# Editing a minibinder against an IrrE N-terminal-like protein

The target is an IrrE N-terminal-like domain-containing protein from Acetobacteraceae.

Target sequence: MPDPILTPDEVLSRYWERGKLPIDLKVIAKKAGIKLEEKNRDALGDVSGWYRPASNGQPATIEVNVSEPANRIRFTLAHELGHHFLGHEASPRDTTKQFNIYNWDPIEVAANKYAAQLLMPASYVRAAVINRSMTSLNALAKAFGVSTVAMKIRLQELGYIS

Starting binder: MKVLDELPVPAYREEDGELVPIYGWVRRNPETGRYEFELAEEEELDDGADAGFQMALALLGVDEMSEDERRELQEQIDAAVERYLRR

Structure prediction before any mutation:
Amino acid sequence: MPDPILTPDEVLSRYWERGKLPIDLKVIAKKAGIKLEEKNRDALGDVSGWYRPASNGQPATIEVNVSEPANRIRFTLAHELGHHFLGHEASPRDTTKQFNIYNWDPIEVAANKYAAQLLMPASYVRAAVINRSMTSLNALAKAFGVSTVAMKIRLQELGYIS
Amino acid sequence: MKVLDELPVPAYREEDGELVPIYGWVRRNPETGRYEFELAEEEELDDGADAGFQMALALLGVDEMSEDERRELQEQIDAAVERYLRR
Repeated sequence: MPDPILTPDEVLSRYWERGKLPIDLKVIAKKAGIKLEEKNRDALGDVSGWYRPASNGQPATIEVNVSEPANRIRFTLAHELGHHFLGHEASPRDTTKQFNIYNWDPIEVAANKYAAQLLMPASYVRAAVINRSMTSLNALAKAFGVSTVAMKIRLQELGYIS
Repeated sequence: MKVLDELPVPAYREEDGELVPIYGWVRRNPETGRYEFELAEEEELDDGADAGFQMALALLGVDEMSEDERRELQEQIDAAVERYLRR
């Protein structure tokens, strides 16, 4: 994958308060000059979100389906921000699909990885686990505003649990 | 985490003509060498769990696998899910 416009750490350094949890993706989008359009199921149907890059004098735009549960909305925002900071073109509309890792679009996988890193930044996780001695998976997931599955795998990837 | 040890999987079960998602893990059985699907524990199905399974897959490095490796792994996952659904 090509180099991002900004890494998750650079995004947080520029647009977010150091160490503050949970990370507020709406604040980041606003400070980055990205237009955020909150829409409901009537407007988006089964689509969770959509990213359009800046074009013709218009800012980059993210649409998000706010009829979805809170952590799902946070993931969608982080995912679309991933498309933006990775320099992707307009993304396909996200829909529920049958599982198929063979046919995963590399662009979508990169955005999902970016989203995980933005929601659970390595340094923030380190600070919580090491400096603040947070050892409860449920407490960590709540503090970061993610599901317990996401938090578990991130902790494993970062080497804090096996 | 090694990609082949444990994989988060949204699978689907047919109910009344519709595909209903179920979530679980595909793990390699060390005694048989085969991949087996196990349903997620109820505690793992909290808010955002579907997104969590997607992020977990991305973090496990499936994007660094070749097309041939992903195809082979998908076939093993499909077989494990199919065996589970036949039960």

All structures and binding effects here are computational predictions that only experiments could confirm.

## Candidate 1: G52W and Q74L

With G52W and Q74L, the design is predicted to bind more weakly than the start, which remains the running best. Binder Gly52, in helix 1, grazes target Ser147, Val149 and Ala150. Tryptophan reaches further, to Phe75 and Leu119, but may crowd the site. In helix 2, Leu74 gives up glutamine's hydrogen bonds to the backbone of target Ile101 and Tyr102, another possible cost.

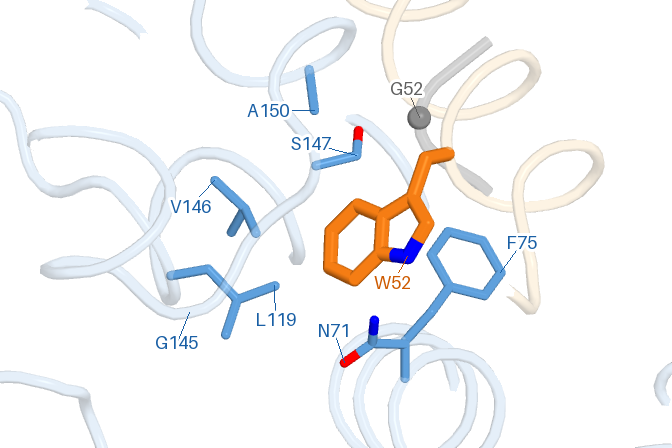
G52W near target Phe75, Leu119, Ser147 and Ala150, with the old side chain gray, the new one orange and target residues blue. These views use one predicted model apiece and draw its polar contacts as dashes; only those that persist from model to model count as bonds in the text.

## Candidate 2: L19R and A49I

L19R and A49I together are expected to help. On binder strand 2, Leu19 only brushes target Gln98, whereas arginine hydrogen-bonds to it. Ile49 adds light contact with target Val149 from helix 1. Each plausibly suits its polar or nonpolar partner, though their contributions can't be separated. Both enter the running best.

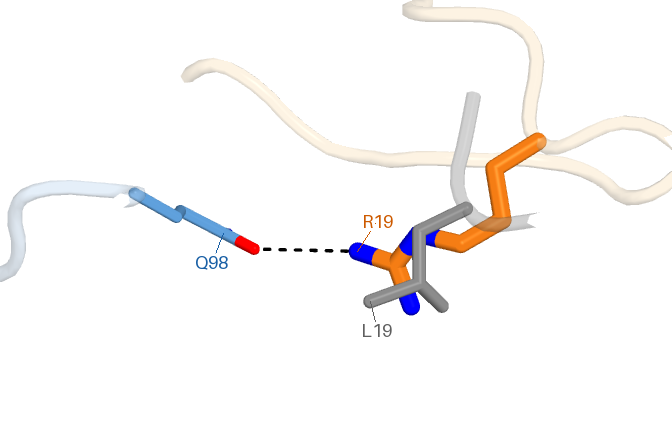
L19R beside target Gln98.

## Candidate 3: A51S and D63G

Combining A51S with D63G is expected to hurt, so neither is kept. Binder Ser51 still lies against target Phe75, though a hydroxyl may suit that ring less than alanine's methyl. In the loop after helix 1, Gly63 loses aspartate's salt bridge to target Lys113 and most of its contact with Val109.

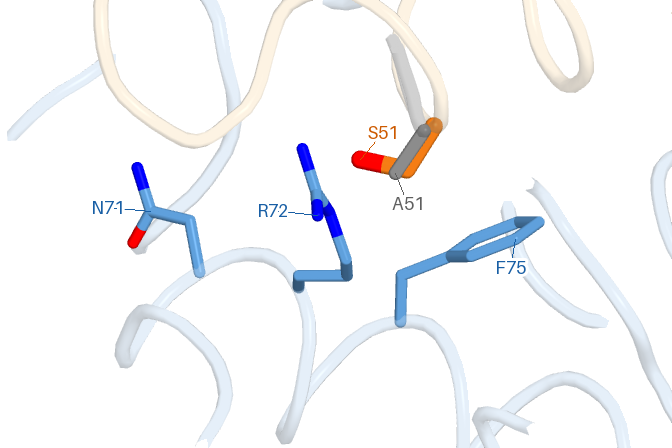
A51S with target Asn71, Arg72 and Phe75.

## Candidate 4: F53L and L57W

The design carrying F53L and L57W is predicted to bind more tightly and becomes the running best. Binder Leu57 has no steady partner by this stage, but tryptophan reaches from helix 1 to target Phe99 and Ile101. Leu53 touches target Val149 less than phenylalanine does. Covering nonpolar surface with the large indole is a likely, though unisolated, source of the gain.

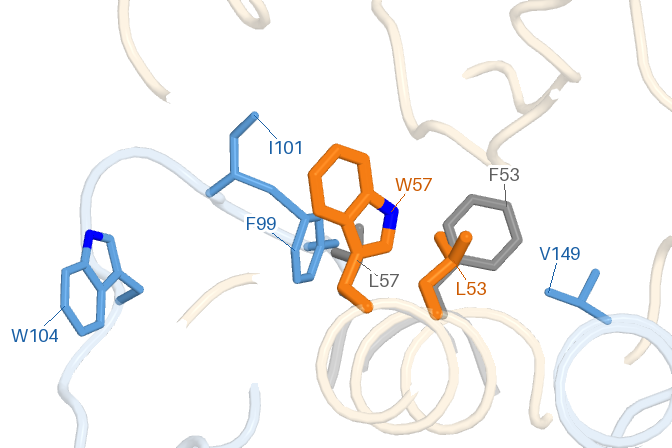
L57W and F53L with target Phe99, Ile101, Trp104 and Val149.

## Candidate 5: A51D and G52S

Predicted binding is weaker with A51D and G52S, and both are dropped. Binder Asp51 keeps alanine's contact with target Phe75 and adds salt bridges to Arg72 and Arg93, while Ser52 hydrogen-bonds to target Ser147. These gains don't explain the result. Perhaps stripping water from the polar groups, or fitting a side chain at 52, costs more than the bonds repay.

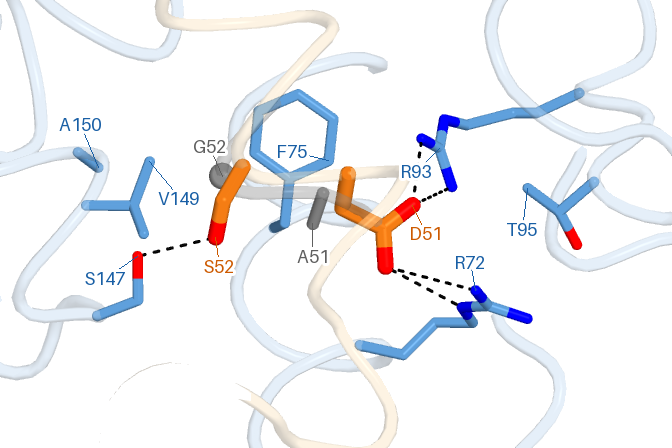
A51D and G52S with target Arg72, Phe75, Arg93 and Ser147.

## Candidate 6: Q54L and R70L

Q54L and R70L leave predicted binding about the same, so the running best stands. Binder Leu54 retains glutamine's contacts with target Phe75 and Phe99 but loses its hydrogen bond to Arg93. In helix 2, Leu70 rests against target Trp104 as arginine does. Nonpolar contact may be what matters most at these positions.

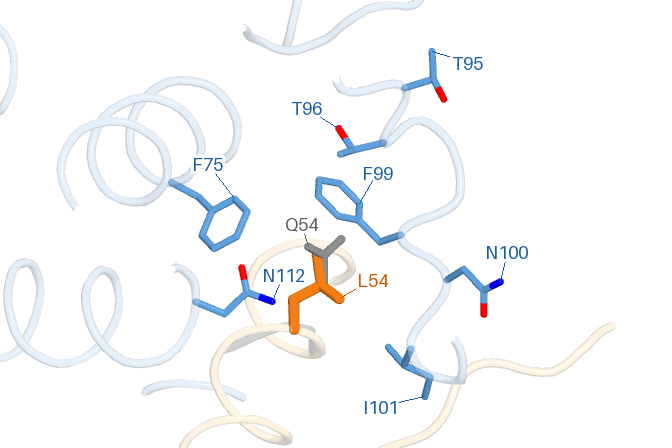
Q54L among target Phe75, Phe99, Asn100 and Ile101.

## Candidate 7: D46M and I77F

The pair D46M and I77F is expected to hurt and is set aside. Binder Asp46, in the loop before helix 1, sits against target Ser147, while methionine only skims Thr148. Phe77 reaches target Ile101 from helix 2, where isoleucine has no lasting contact. A short polar residue may fit the serine and threonine better.

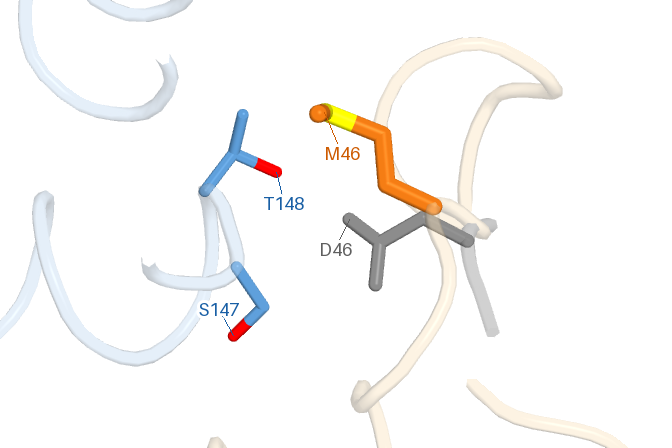
D46M beside target Ser147 and Thr148.

## Candidate 8: P21N and A51Q

Little change in binding is expected from P21N and A51Q, and neither carries forward. On binder strand 2, Asn21 grazes target Gln98, where proline has no steady contact. Gln51 keeps target Phe75 and extends to Arg72, so position 51 apparently can accept a longer polar side chain.

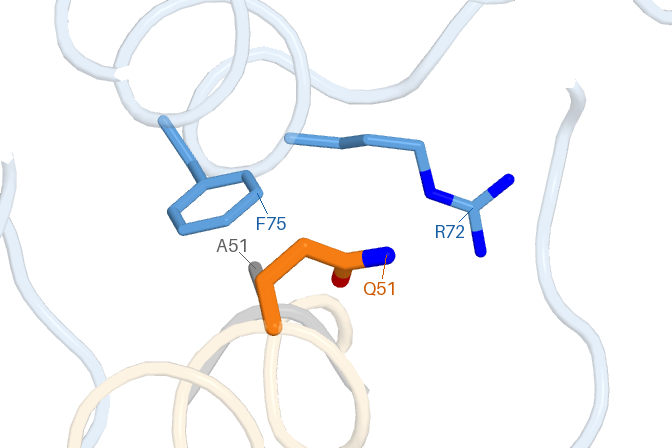
A51Q next to target Arg72 and Phe75.

## Candidate 9: A51S and A56I

With A51S and A56I, the design is predicted to bind far more weakly and is discarded. Binder Ser51 trades target Phe75 for Arg72. Ala56, in helix 1, meets target Ile153; isoleucine adds Val149 and Ala150, but binder Trp25 loses Ile153. The branched side chain may wedge the surfaces apart.

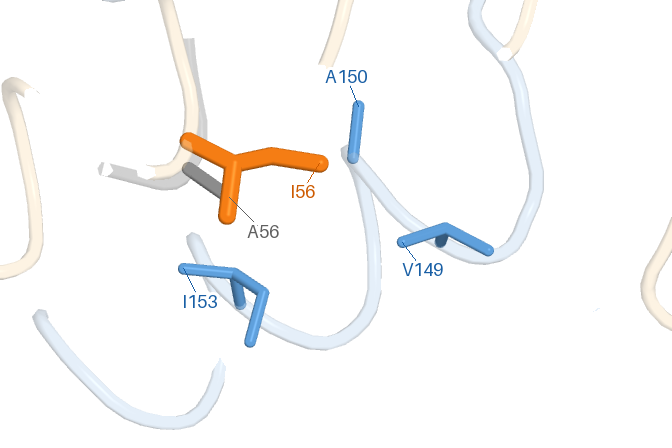
A56I against target Val149, Ala150 and Ile153.

## Candidate 10: D50W and A56V

D50W with A56V is expected to hurt greatly, leaving the running best unchanged. Binder Trp50 forfeits aspartate's salt bridge to target Arg72 and makes only faint contacts. Val56 shifts from target Ile153 to Val149 and Ala150, and binder Trp25 again loses Ile153. That repetition suggests position 56 has little spare room.

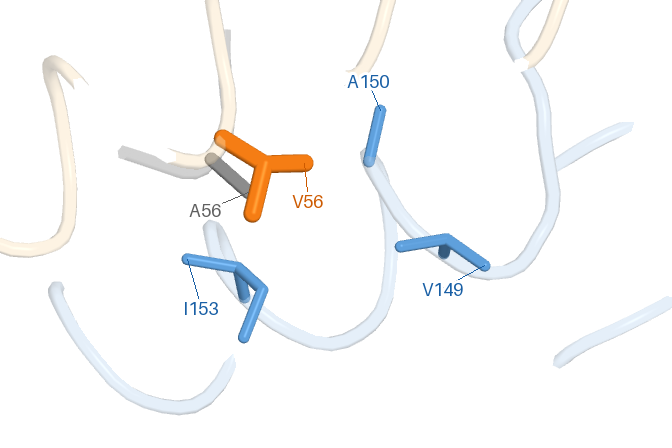
A56V against target Val149, Ala150 and Ile153.

## Candidate 11: Y12N and L59W

Much weaker binding is predicted for Y12N plus L59W, so neither stays. On binder strand 1, Asn12 loses tyrosine's hydrogen bond and close contact with target Gln98. Leu59, in helix 1, nestles among target Ala116, Ile153, Arg154 and Glu157; tryptophan exchanges Arg154 for Gln117. Binder residues 55, 58 and 60 also shed contacts, suggesting the ring is too bulky.

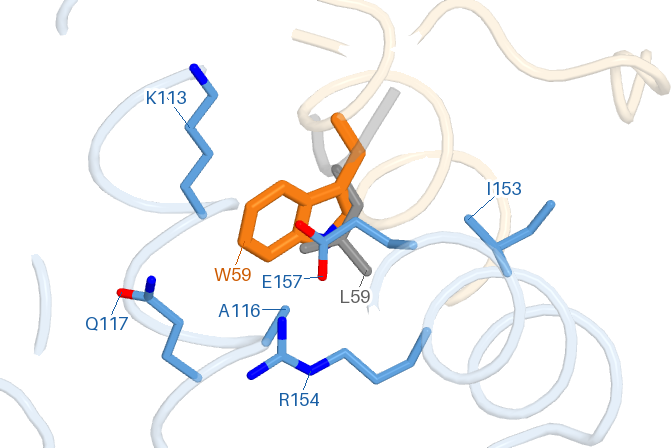
L59W among target Ala116, Gln117, Ile153, Arg154 and Glu157.

## Candidate 12: A51S and L53F

A51S and L53F are expected to weaken binding and are not adopted. Restoring binder Phe53 firms up contact with target Val149, and Ser51 stays against Phe75, so these contacts offer little explanation. Every candidate with Ser51 fares worse, possibly because serine favors helices less than alanine, but it is never tried alone.

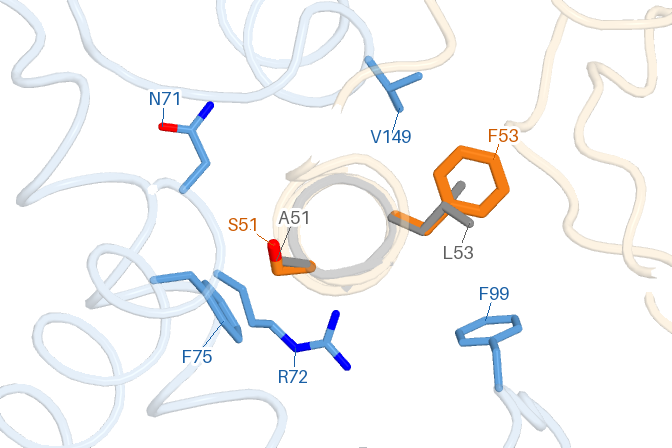
A51S and L53F with target Arg72, Phe75, Phe99 and Val149.

## Candidate 13: D50N and L53V

Predicted binding holds roughly level with D50N and L53V, and the running best stays. Binder Asn50 loses the salt bridge to target Arg72, while Val53, like leucine, makes only glancing contacts. The bridge appears dispensable, which casts more suspicion on A56V or tryptophan's bulk in candidate 10.

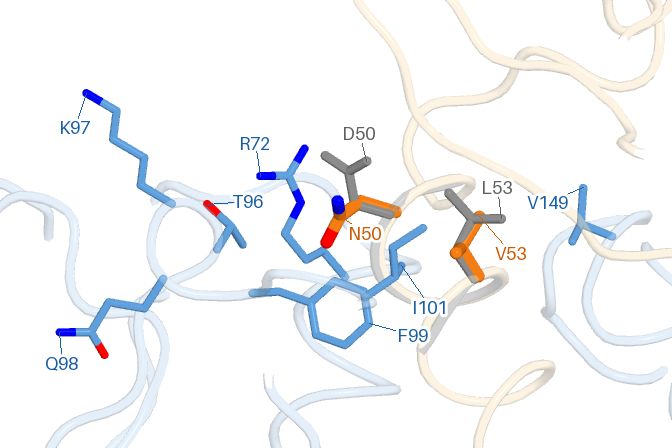
D50N and L53V near target Arg72, Phe99, Ile101 and Val149.

## Candidate 14: D46E and G52N

The design with D46E and G52N is predicted to bind far more weakly, and both edits are dropped. Binder Glu46 keeps its charge but leaves target Ser147, just brushing Pro69. Asn52 hydrogen-bonds to Ser147 and presses against target Val149 and Ala150. Again, added contact at 52 may really be crowding, though the loop edit could share the blame.

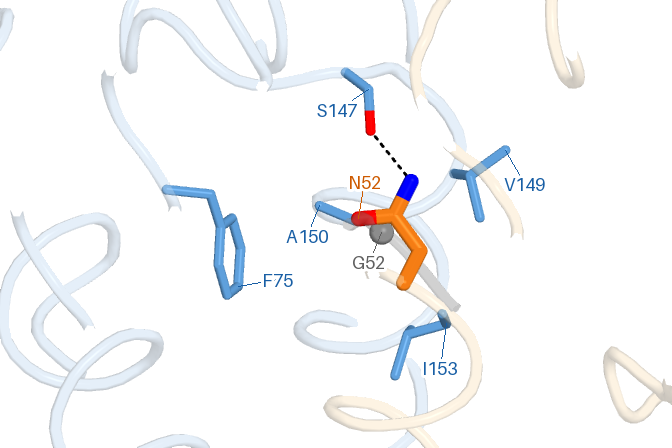
G52N with target Ser147, Val149 and Ala150.

## Candidate 15: R27Q and G52A

Together, R27Q and G52A are expected to hurt, so neither is retained. On binder strand 2, Gln27 removes a positive charge near target Lys152, which should ease repulsion. Ala52 grazes the same target residues as glycine, but binder Met55 loses Ala115 and Ala150, and binder Glu6 loses its hydrogen bond to Gln156. Even a methyl at 52 may shift the helix.

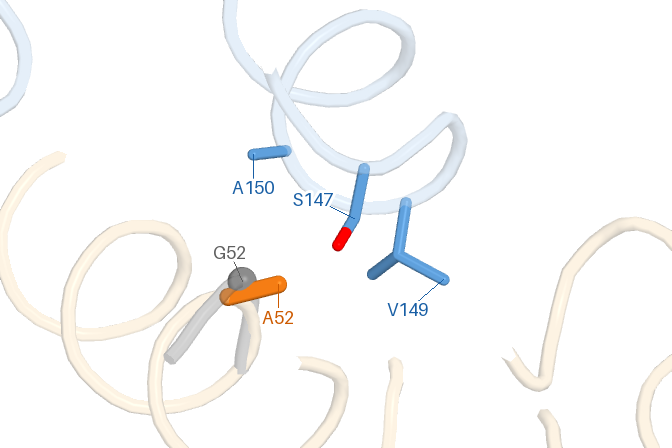
G52A facing target Ser147, Val149 and Ala150.

## Candidate 16: M55I and D63P

M55I and D63P give a design predicted to bind more tightly, and both join the running best. In helix 1, binder Ile55 keeps target Phe75 and Ala150 but gives up methionine's reach to Ala115, Ala116 and Leu119. Pro63 loses the salt bridge to target Lys113, keeps Val109 and gains Trp104. Unlike glycine, proline may stiffen the loop while covering nonpolar surface, though neither edit is tested alone.

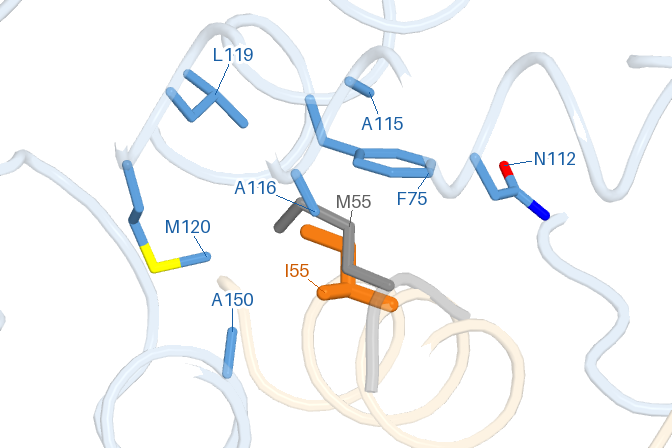
M55I among target Phe75, Ala116, Leu119 and Ala150.

## The final design

Candidate 16 is the best overall, carrying L19R, A49I, F53L, M55I, L57W and D63P. It is predicted to bind far more tightly than the start, with a confidently modelled interface.

Final binder: MKVLDELPVPAYREEDGERVPIYGWVRRNPETGRYEFELAEEEELDDGIDAGLQIAWALLGVPEMSEDERRELQEQIDAAVERYLRR

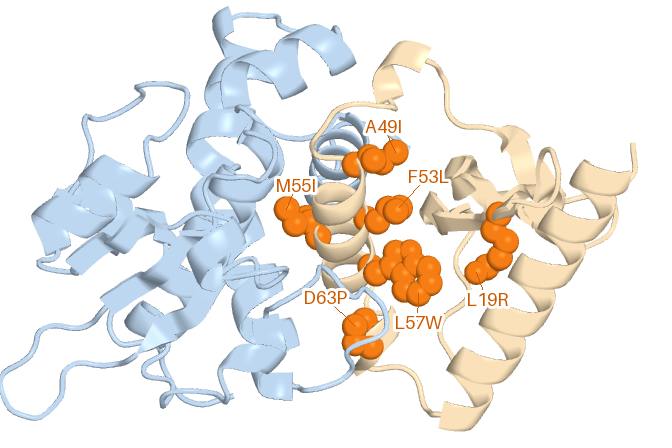
The final complex, with the target pale blue, the binder pale orange and side chains that differ from the start as orange spheres.

## What this target wants

Because the edits come in pairs, preferences at single positions are inferences. The predictions favor a largely nonpolar face on binder helix 1. Ala51, Gln54 and Ile55 cover target Phe75, while Ile49 meets Val149. Ala56, Leu59 and Leu60 gather around target Ile153, joined by binder Trp25. A large aromatic at binder 57 and proline at 63 suit the patch around target Trp104, with Trp57 also reaching Ile101 and Tyr102.

Size seems to matter most in the middle of that helix, where the predictions favor glycine at 52, alanine at 56 and leucine at 59. Binder positions 50, 53, 54 and 70 look more forgiving.

Polar contacts line the edges: binder Glu6 pairs with target Lys152, Glu64 with Lys113, and Asp46 with the Thr148 backbone. The predictions favor keeping that short aspartate. They argue against serine at 51, added bulk at 52, 56 or 59, and accepting an edit merely because it adds a hydrogen bond or salt bridge.